Engineer: The target is a DnaJ domain-containing protein from Clostridia: MPNPFETLGIDRAADRKAIHQAYRSLARRWHPDRFAAGPERAWAEGRMVEINSAYAECLRLAGSPSLEEESALADAEQLLRDNQPMHARRLLMGMAGRCPQWNYLFGRALSMLNEHEKAATYLGVAARQRPDNVEYARAYQEAEGKLYASRKHAFRRIFARGG

The starting binder is a nanobody: QVQLQESGGGLVQAGGSLRLSCAASGSSIRNLIVGWYRQAPGKQREFVAISDSTSAVYAGSVKGRFTISRDNAKNTVYLQMNSLEPEDTAVYYCNVRSDDGSYWGQGTQVTVSA

Predicted starting complex, target first:
Amino acid sequence: MPNPFETLGIDRAADRKAIHQAYRSLARRWHPDRFAAGPERAWAEGRMVEINSAYAECLRLAGSPSLEEESALADAEQLLRDNQPMHARRLLMGMAGRCPQWNYLFGRALSMLNEHEKAATYLGVAARQRPDNVEYARAYQEAEGKLYASRKHAFRRIFARGG
Amino acid sequence: QVQLQESGGGLVQAGGSLRLSCAASGSSIRNLIVGWYRQAPGKQREFVAISDSTSAVYAGSVKGRFTISRDNAKNTVYLQMNSLEPEDTAVYYCNVRSDDGSYWGQGTQVTVSA
Repeated sequence: MPNPFETLGIDRAADRKAIHQAYRSLARRWHPDRFAAGPERAWAEGRMVEINSAYAECLRLAGSPSLEEESALADAEQLLRDNQPMHARRLLMGMAGRCPQWNYLFGRALSMLNEHEKAATYLGVAARQRPDNVEYARAYQEAEGKLYASRKHAFRRIFARGG
Repeated sequence: QVQLQESGGGLVQAGGSLRLSCAASGSSIRNLIVGWYRQAPGKQREFVAISDSTSAVYAGSVKGRFTISRDNAKNTVYLQMNSLEPEDTAVYYCNVRSDDGSYWGQGTQVTVSA
């Protein structure tokens, strides 16, 4: 299946504002009325269909969770507060939606499970999806710090044994 | 504002080949829609080829014989014309389309003799 963010020429972590801006630019460029009747207008119409479909899908992927999803996300957050990252991960993996809050909570769970590379990946996506969210940025920076420390610790063990 | 300068036109015998170039300046063509149109004496300007970065479409009369391409590093659009016929005789115009408008070159003459 085509990647809708690539179709719009934007980053996978683009927020709704960036998605709207990319769509407006492409719609203006590809508007069929700008093409003479014939093969080029038919081509432009086909491209507009692809752009409209990609826009709708990008908005769905970046959209707010449903009430049911909000409840599950709240439960996962509470499990993390209760120091149950395995349970939170299982709950989050059972959800169909992967909204920015999902990425944040999943990354937090992975960090508590010492899966630092994966944690930084998911937290980085959440932080890019919501660049104004201070907590997502903080969590991402913390996960990157833990990843660095984990690699530094492994390096020191190797060289300390050799020396 | 994009400025376009076509080159590569000339006289060629039927069956021959010719490559047109369209040098763009003032803005990058990387993400723009580029195209070629032509106008024979006494006729309306007609569509030849158009492309974006991923696909192209051709007029039926030139499909399989002509290829549009671009070189983003040189900011240049090309039209490779093979198996030329006298009916391809025309002034060929380069076209670039941006969000704000459409830009045209001055044209280059292609003449195909029998």

How does it sit, numbering each chain sequentially rather than by an antibody scheme?

Analyst: The structures and binding outcomes are all predictions, with no measurements behind them. The binder's Ile33, Ile50, Asp52, Ser55 and Val57 gather around an aromatic patch formed by the target's Trp30, Phe35 and Trp43. Its framework Phe47 rests against target Pro39 and Glu40, while CDR3 makes polar contacts with target Ser25, Arg29 and Arg34.

Engineer: Binder Asp52, in CDR2, lies against target Trp30 and Trp43 and forms a salt bridge with Arg47. In what direction, if any, would Asp52→Ala move binding?

Analyst: Sharply downward, in the prediction. The mutant has no reliable pose, so its contacts are unknown. Alanine cannot pair with target Arg47, which probably removes an anchor. The starting design remains our template, the best design so far.

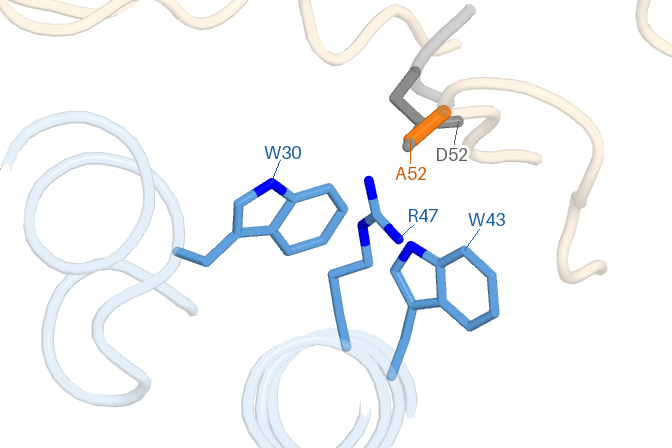
Asp52→Ala is shown with the old side chain in gray, the new one in orange, and target Trp30, Trp43 and Arg47 in blue. Each close-up shows one of several predicted models, with close polar atoms joined by dashes; the text follows the consensus of the predictions, so the two can differ.

Engineer: Binder Arg30, in CDR1, has no lasting contact with the target. Does Arg30→Ser bind more tightly or more loosely than the template?

Analyst: Neither; it is predicted to bind about as well. Serine finds no consistent partner either, so little seems to be lost or gained. The mutation is not kept.

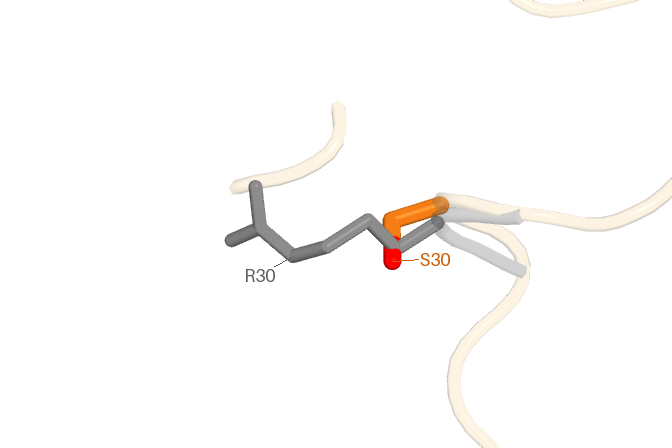
Arg30→Ser is shown with no target residue near enough to draw.

Engineer: Does Asp52→Asn, at the binder's salt bridge to target Arg47, make it stick better?

Analyst: No, predicted binding is far worse, and no dependable pose emerges. Asparagine is close to aspartate in size but neutral, which suggests that the charge matters.

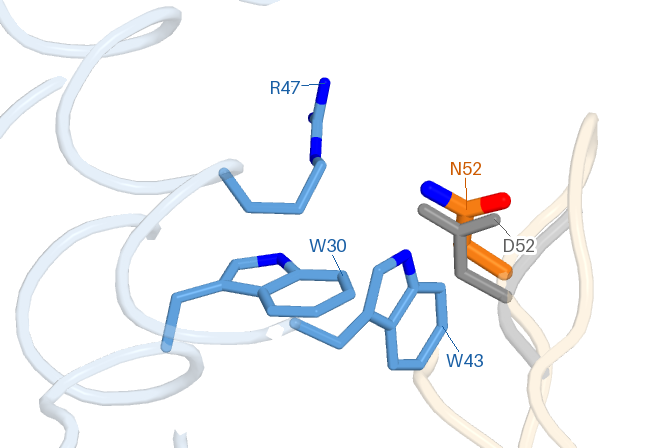
Asp52→Asn appears with target Trp30, Trp43 and Arg47.

Engineer: Binder Ile33, in CDR1, nestles among target Arg29, Trp30, Phe35 and Trp43. Which way, if any, would Ile33→Val move binding?

Analyst: Downward, as modelled, and the mutant cannot be placed with confidence. Valine keeps the branching but is one carbon smaller, so it may underfill the space between the aromatic rings. Isoleucine stays.

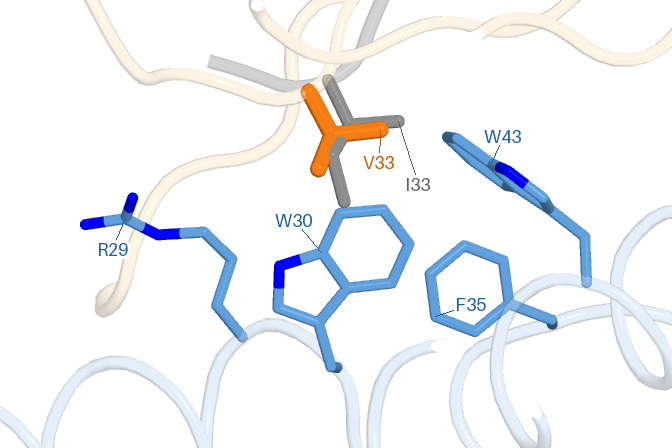
Ile33→Val appears with target Arg29, Trp30, Phe35 and Trp43.

Engineer: Asp52→Glu lengthens the binder's acid that pairs with target Arg47. Is binding tighter or looser?

Analyst: Looser in the prediction, though the drop is smaller than with alanine or asparagine. The pose is again uncertain. Keeping the charge may help, while the extra methylene probably puts the carboxylate out of position.

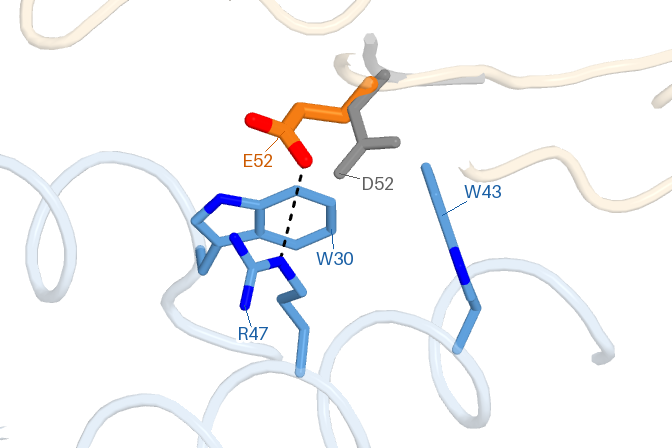
Asp52→Glu is drawn beside target Trp30, Trp43 and Arg47.

Engineer: The same aspartate also touches target Trp30 and Trp43. Does Asp52→His improve binding?

Analyst: No, computed binding is much worse, with no trustworthy pose. Histidine is bulkier and mostly neutral, and any ring stacking apparently cannot replace a short acid facing target Arg47. The template is still the starting design.

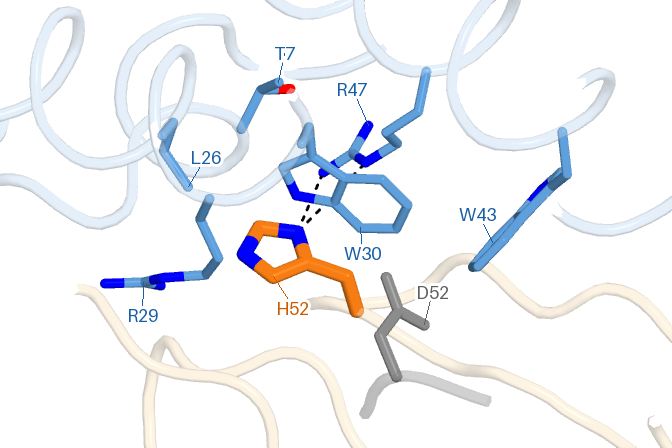
Asp52→His is shown with target Thr7, Leu26, Arg29, Trp30, Trp43 and Arg47.

Engineer: Binder Gly101, in CDR3, only grazes target Arg34. In what direction, if any, would Gly101→Asp shift binding?

Analyst: Upward, by the prediction. Asp101 makes a backbone hydrogen bond with target Arg34, and the binder's neighbouring Asp100 gains a salt bridge to target Arg28. Replacing flexible glycine may steady the loop, and more negative charge plausibly suits this arginine-rich stretch. This mutant becomes the template.

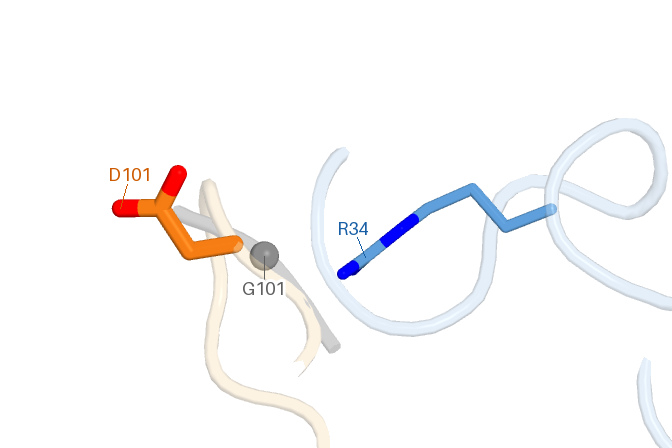
Gly101→Asp is drawn beside target Arg34.

Engineer: Binder Ser98 has a backbone hydrogen bond with target Arg34. Does Ser98→Thr bind more tightly or more loosely than the new template?

Analyst: Neither; expected binding is about the same. Threonine preserves that bond, which presumably depends little on an added methyl group. Serine stays.

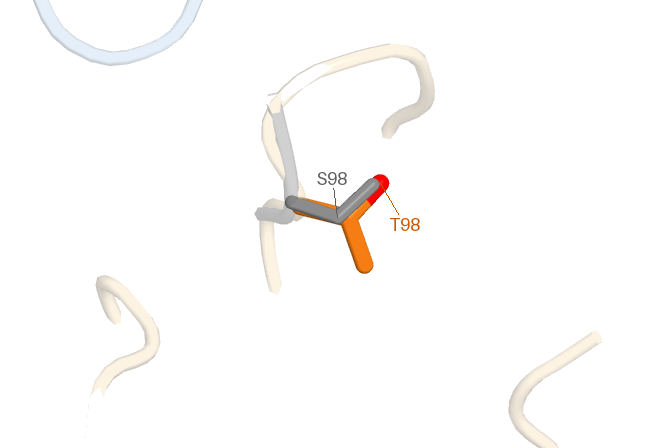
Ser98→Thr is shown with no target residue within drawing distance.

Engineer: Binder Leu32, in CDR1, makes no consistent target contact. Does Leu32→Thr make the binder stick better?

Analyst: Yes, it improves predicted binding. Threonine has no persistent contact either, so the contacts do not explain the gain. An effect on the loop's shape is possible. The template now carries Leu32→Thr/Gly101→Asp.

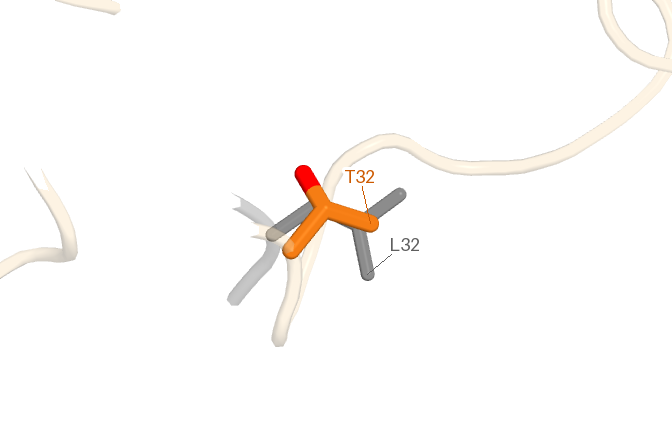
Leu32→Thr appears with no target residue close enough to include.

Engineer: In this template, binder Ile33 still meets target Arg29, Trp30, Phe35 and Trp43. Which way would Ile33→Val move binding here?

Analyst: Steeply downward, as computed. Valine keeps the other contacts but no longer reaches target Phe35, and binder Val57 loses its contact with target Pro39. That missing carbon seems to affect how the wider surface seats, and the mutation is dropped.

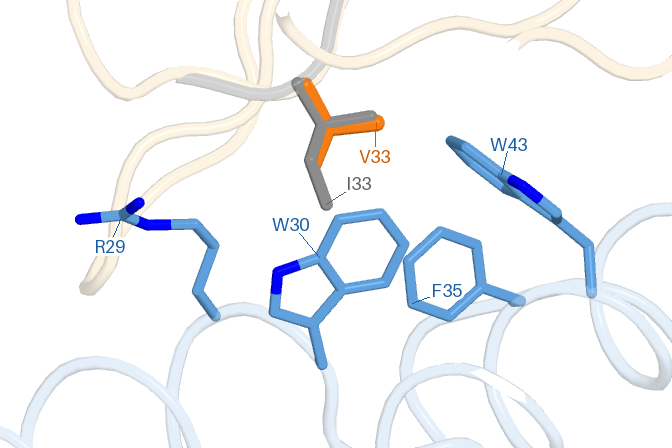
Ile33→Val is drawn among target Arg29, Trp30, Phe35 and Trp43.

Engineer: Binder Arg97, in CDR3, hydrogen-bonds to the backbone of target Arg34 and leans on Phe35. Is Arg97→Leu tighter or looser?

Analyst: Far looser in the prediction, with no reliable pose to inspect. Leucine offers a hydrophobic surface, but its side chain is shorter and cannot donate a hydrogen bond. Arginine's reach and polar tip are probably needed, and it stays.

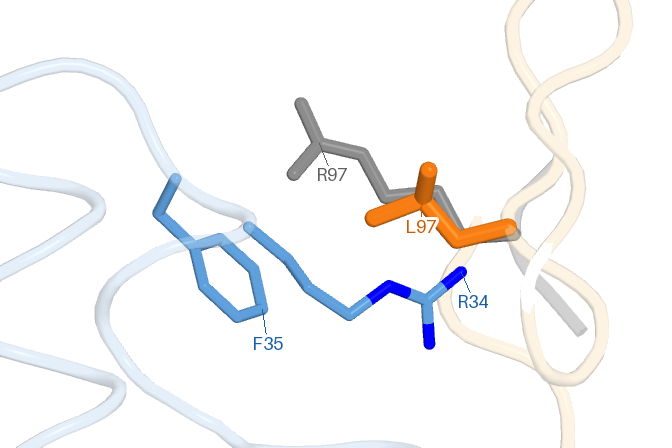
The Arg97→Leu mutant is laid onto the earlier design's pose, with target Arg34 and Phe35.

Engineer: Binder Asp52 retains its contacts with target Trp30, Trp43 and Arg47. Does Asp52→Asn help in the current template?

Analyst: No, modelled binding is again far worse, and the pose is unresolved. The gains elsewhere apparently cannot make up for losing this salt bridge, so aspartate remains.

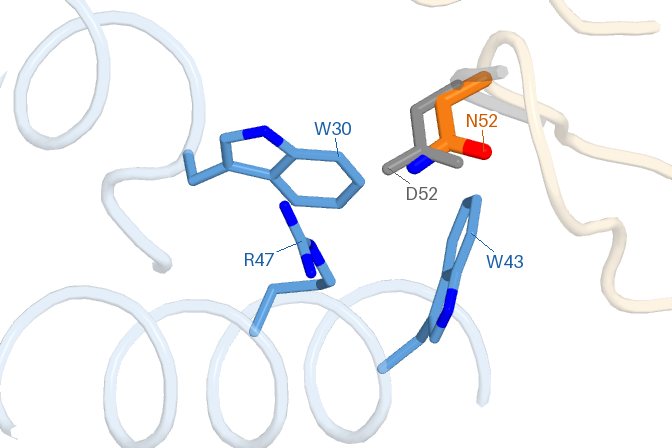
Asp52→Asn is shown beside target Trp30, Trp43 and Arg47.

Engineer: Binder Ile50, in CDR2, now rests against target Phe35 and Trp43. In what direction, if any, would Ile50→Thr move binding?

Analyst: Upward, according to the prediction. Threonine gives up target Phe35, keeps Trp43, and both touches and hydrogen-bonds to Glu40. That glutamate also gains a salt bridge with binder Arg97 and contact with binder Val57, although binder Phe47 loses target Pro39. A smaller side chain with a hydroxyl probably lets the glutamate settle among polar partners. The mutation joins the template.

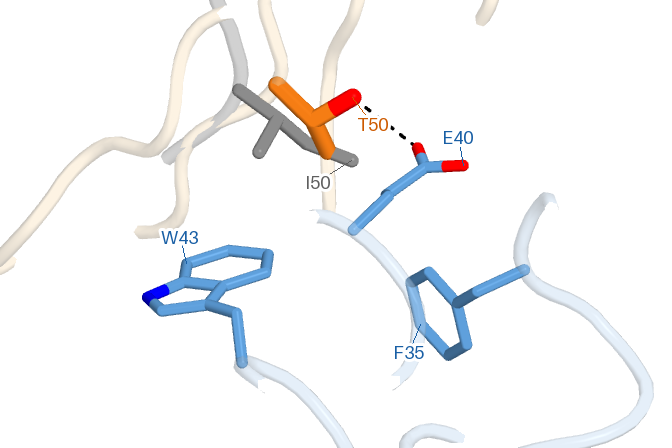
Ile50→Thr appears with target Phe35, Glu40 and Trp43.

Engineer: Binder Asn31, in CDR1, has a backbone hydrogen bond with target Arg29. Does Asn31→Arg bind more tightly or more loosely?

Analyst: Neither; predicted binding stays roughly where it was. The new arginine only brushes target Arg29 and the hydrogen bond is gone, suggesting that this bond contributes little. The template is unchanged.

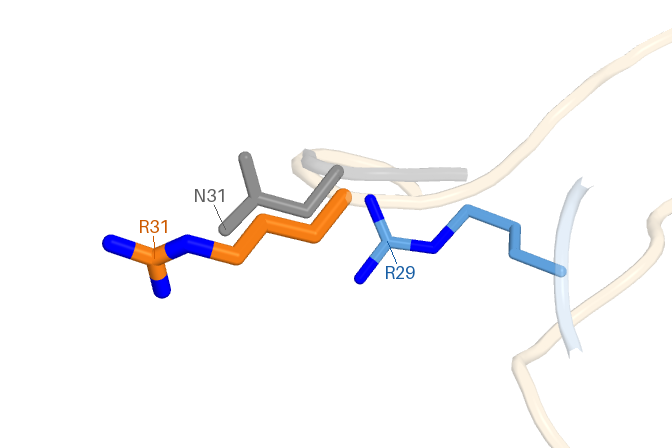
Asn31→Arg is drawn beside target Arg29.

Engineer: Does Ile33→Asn, where the binder meets target Arg29, Trp30, Phe35 and Trp43, make it stick better?

Analyst: No, it is expected to bind much worse. Asparagine keeps target Arg29 and Trp30 but loses Phe35 and Trp43, and binder Asp99 loses its hydrogen bond to target Ser25. A polar amide is probably a poor substitute for hydrocarbon among these rings. Isoleucine stays.

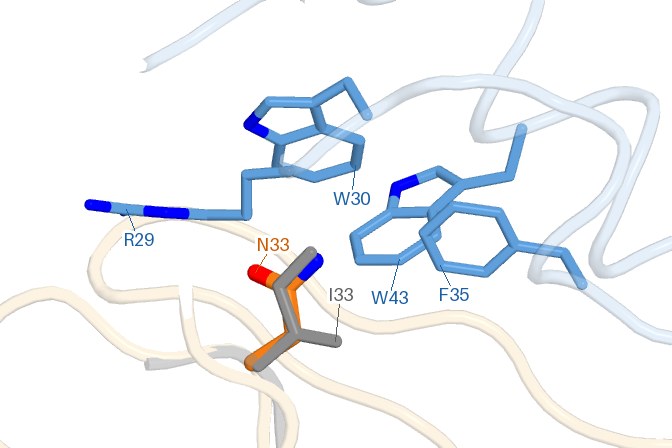
Ile33→Asn is shown among target Arg29, Trp30, Phe35 and Trp43.

Engineer: Which design comes out best overall?

Analyst: The one carrying Leu32→Thr/Ile50→Thr/Gly101→Asp: QVQLQESGGGLVQAGGSLRLSCAASGSSIRNTIVGWYRQAPGKQREFVATSDSTSAVYAGSVKGRFTISRDNAKNTVYLQMNSLEPEDTAVYYCNVRSDDDSYWGQGTQVTVSA

It is predicted to bind far better than the starting design, with moderate confidence in the modelled interface.

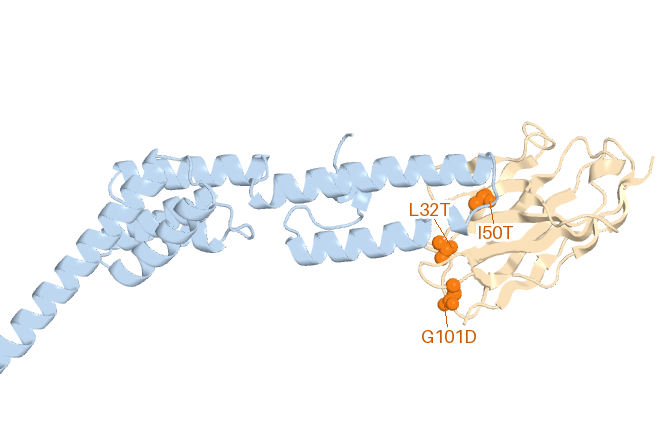
The whole final complex is shown with the target in pale blue, the binder in pale orange, and the side chains of Leu32→Thr/Ile50→Thr/Gly101→Asp as orange spheres.

Engineer: What does this target want from a binder?

Analyst: The predictions favor a snug hydrophobic fit ringed by well-placed charges. On the binder, Ile33 fills the aromatic patch, Asp52 offers a short acid to target Arg47, and Arg97 reaches target Arg34, Phe35 and Glu40.

They also favor polar partners for target Glu40, which in the final design hydrogen-bonds to binder Thr50 and Tyr37. An acidic CDR3 appears to suit the target's basic stretch, with binder Asp99, Asp100 and Asp101 meeting target Arg29, Arg28 and Arg34, respectively. Threonine is preferred to leucine at binder position 32, for reasons the contacts leave open.

They argue against shrinking the binder's Ile33 or making it polar, neutralizing or lengthening Asp52, and trading Arg97 for leucine. The substitutions tried at binder positions 30, 31 and 98 make little predicted difference.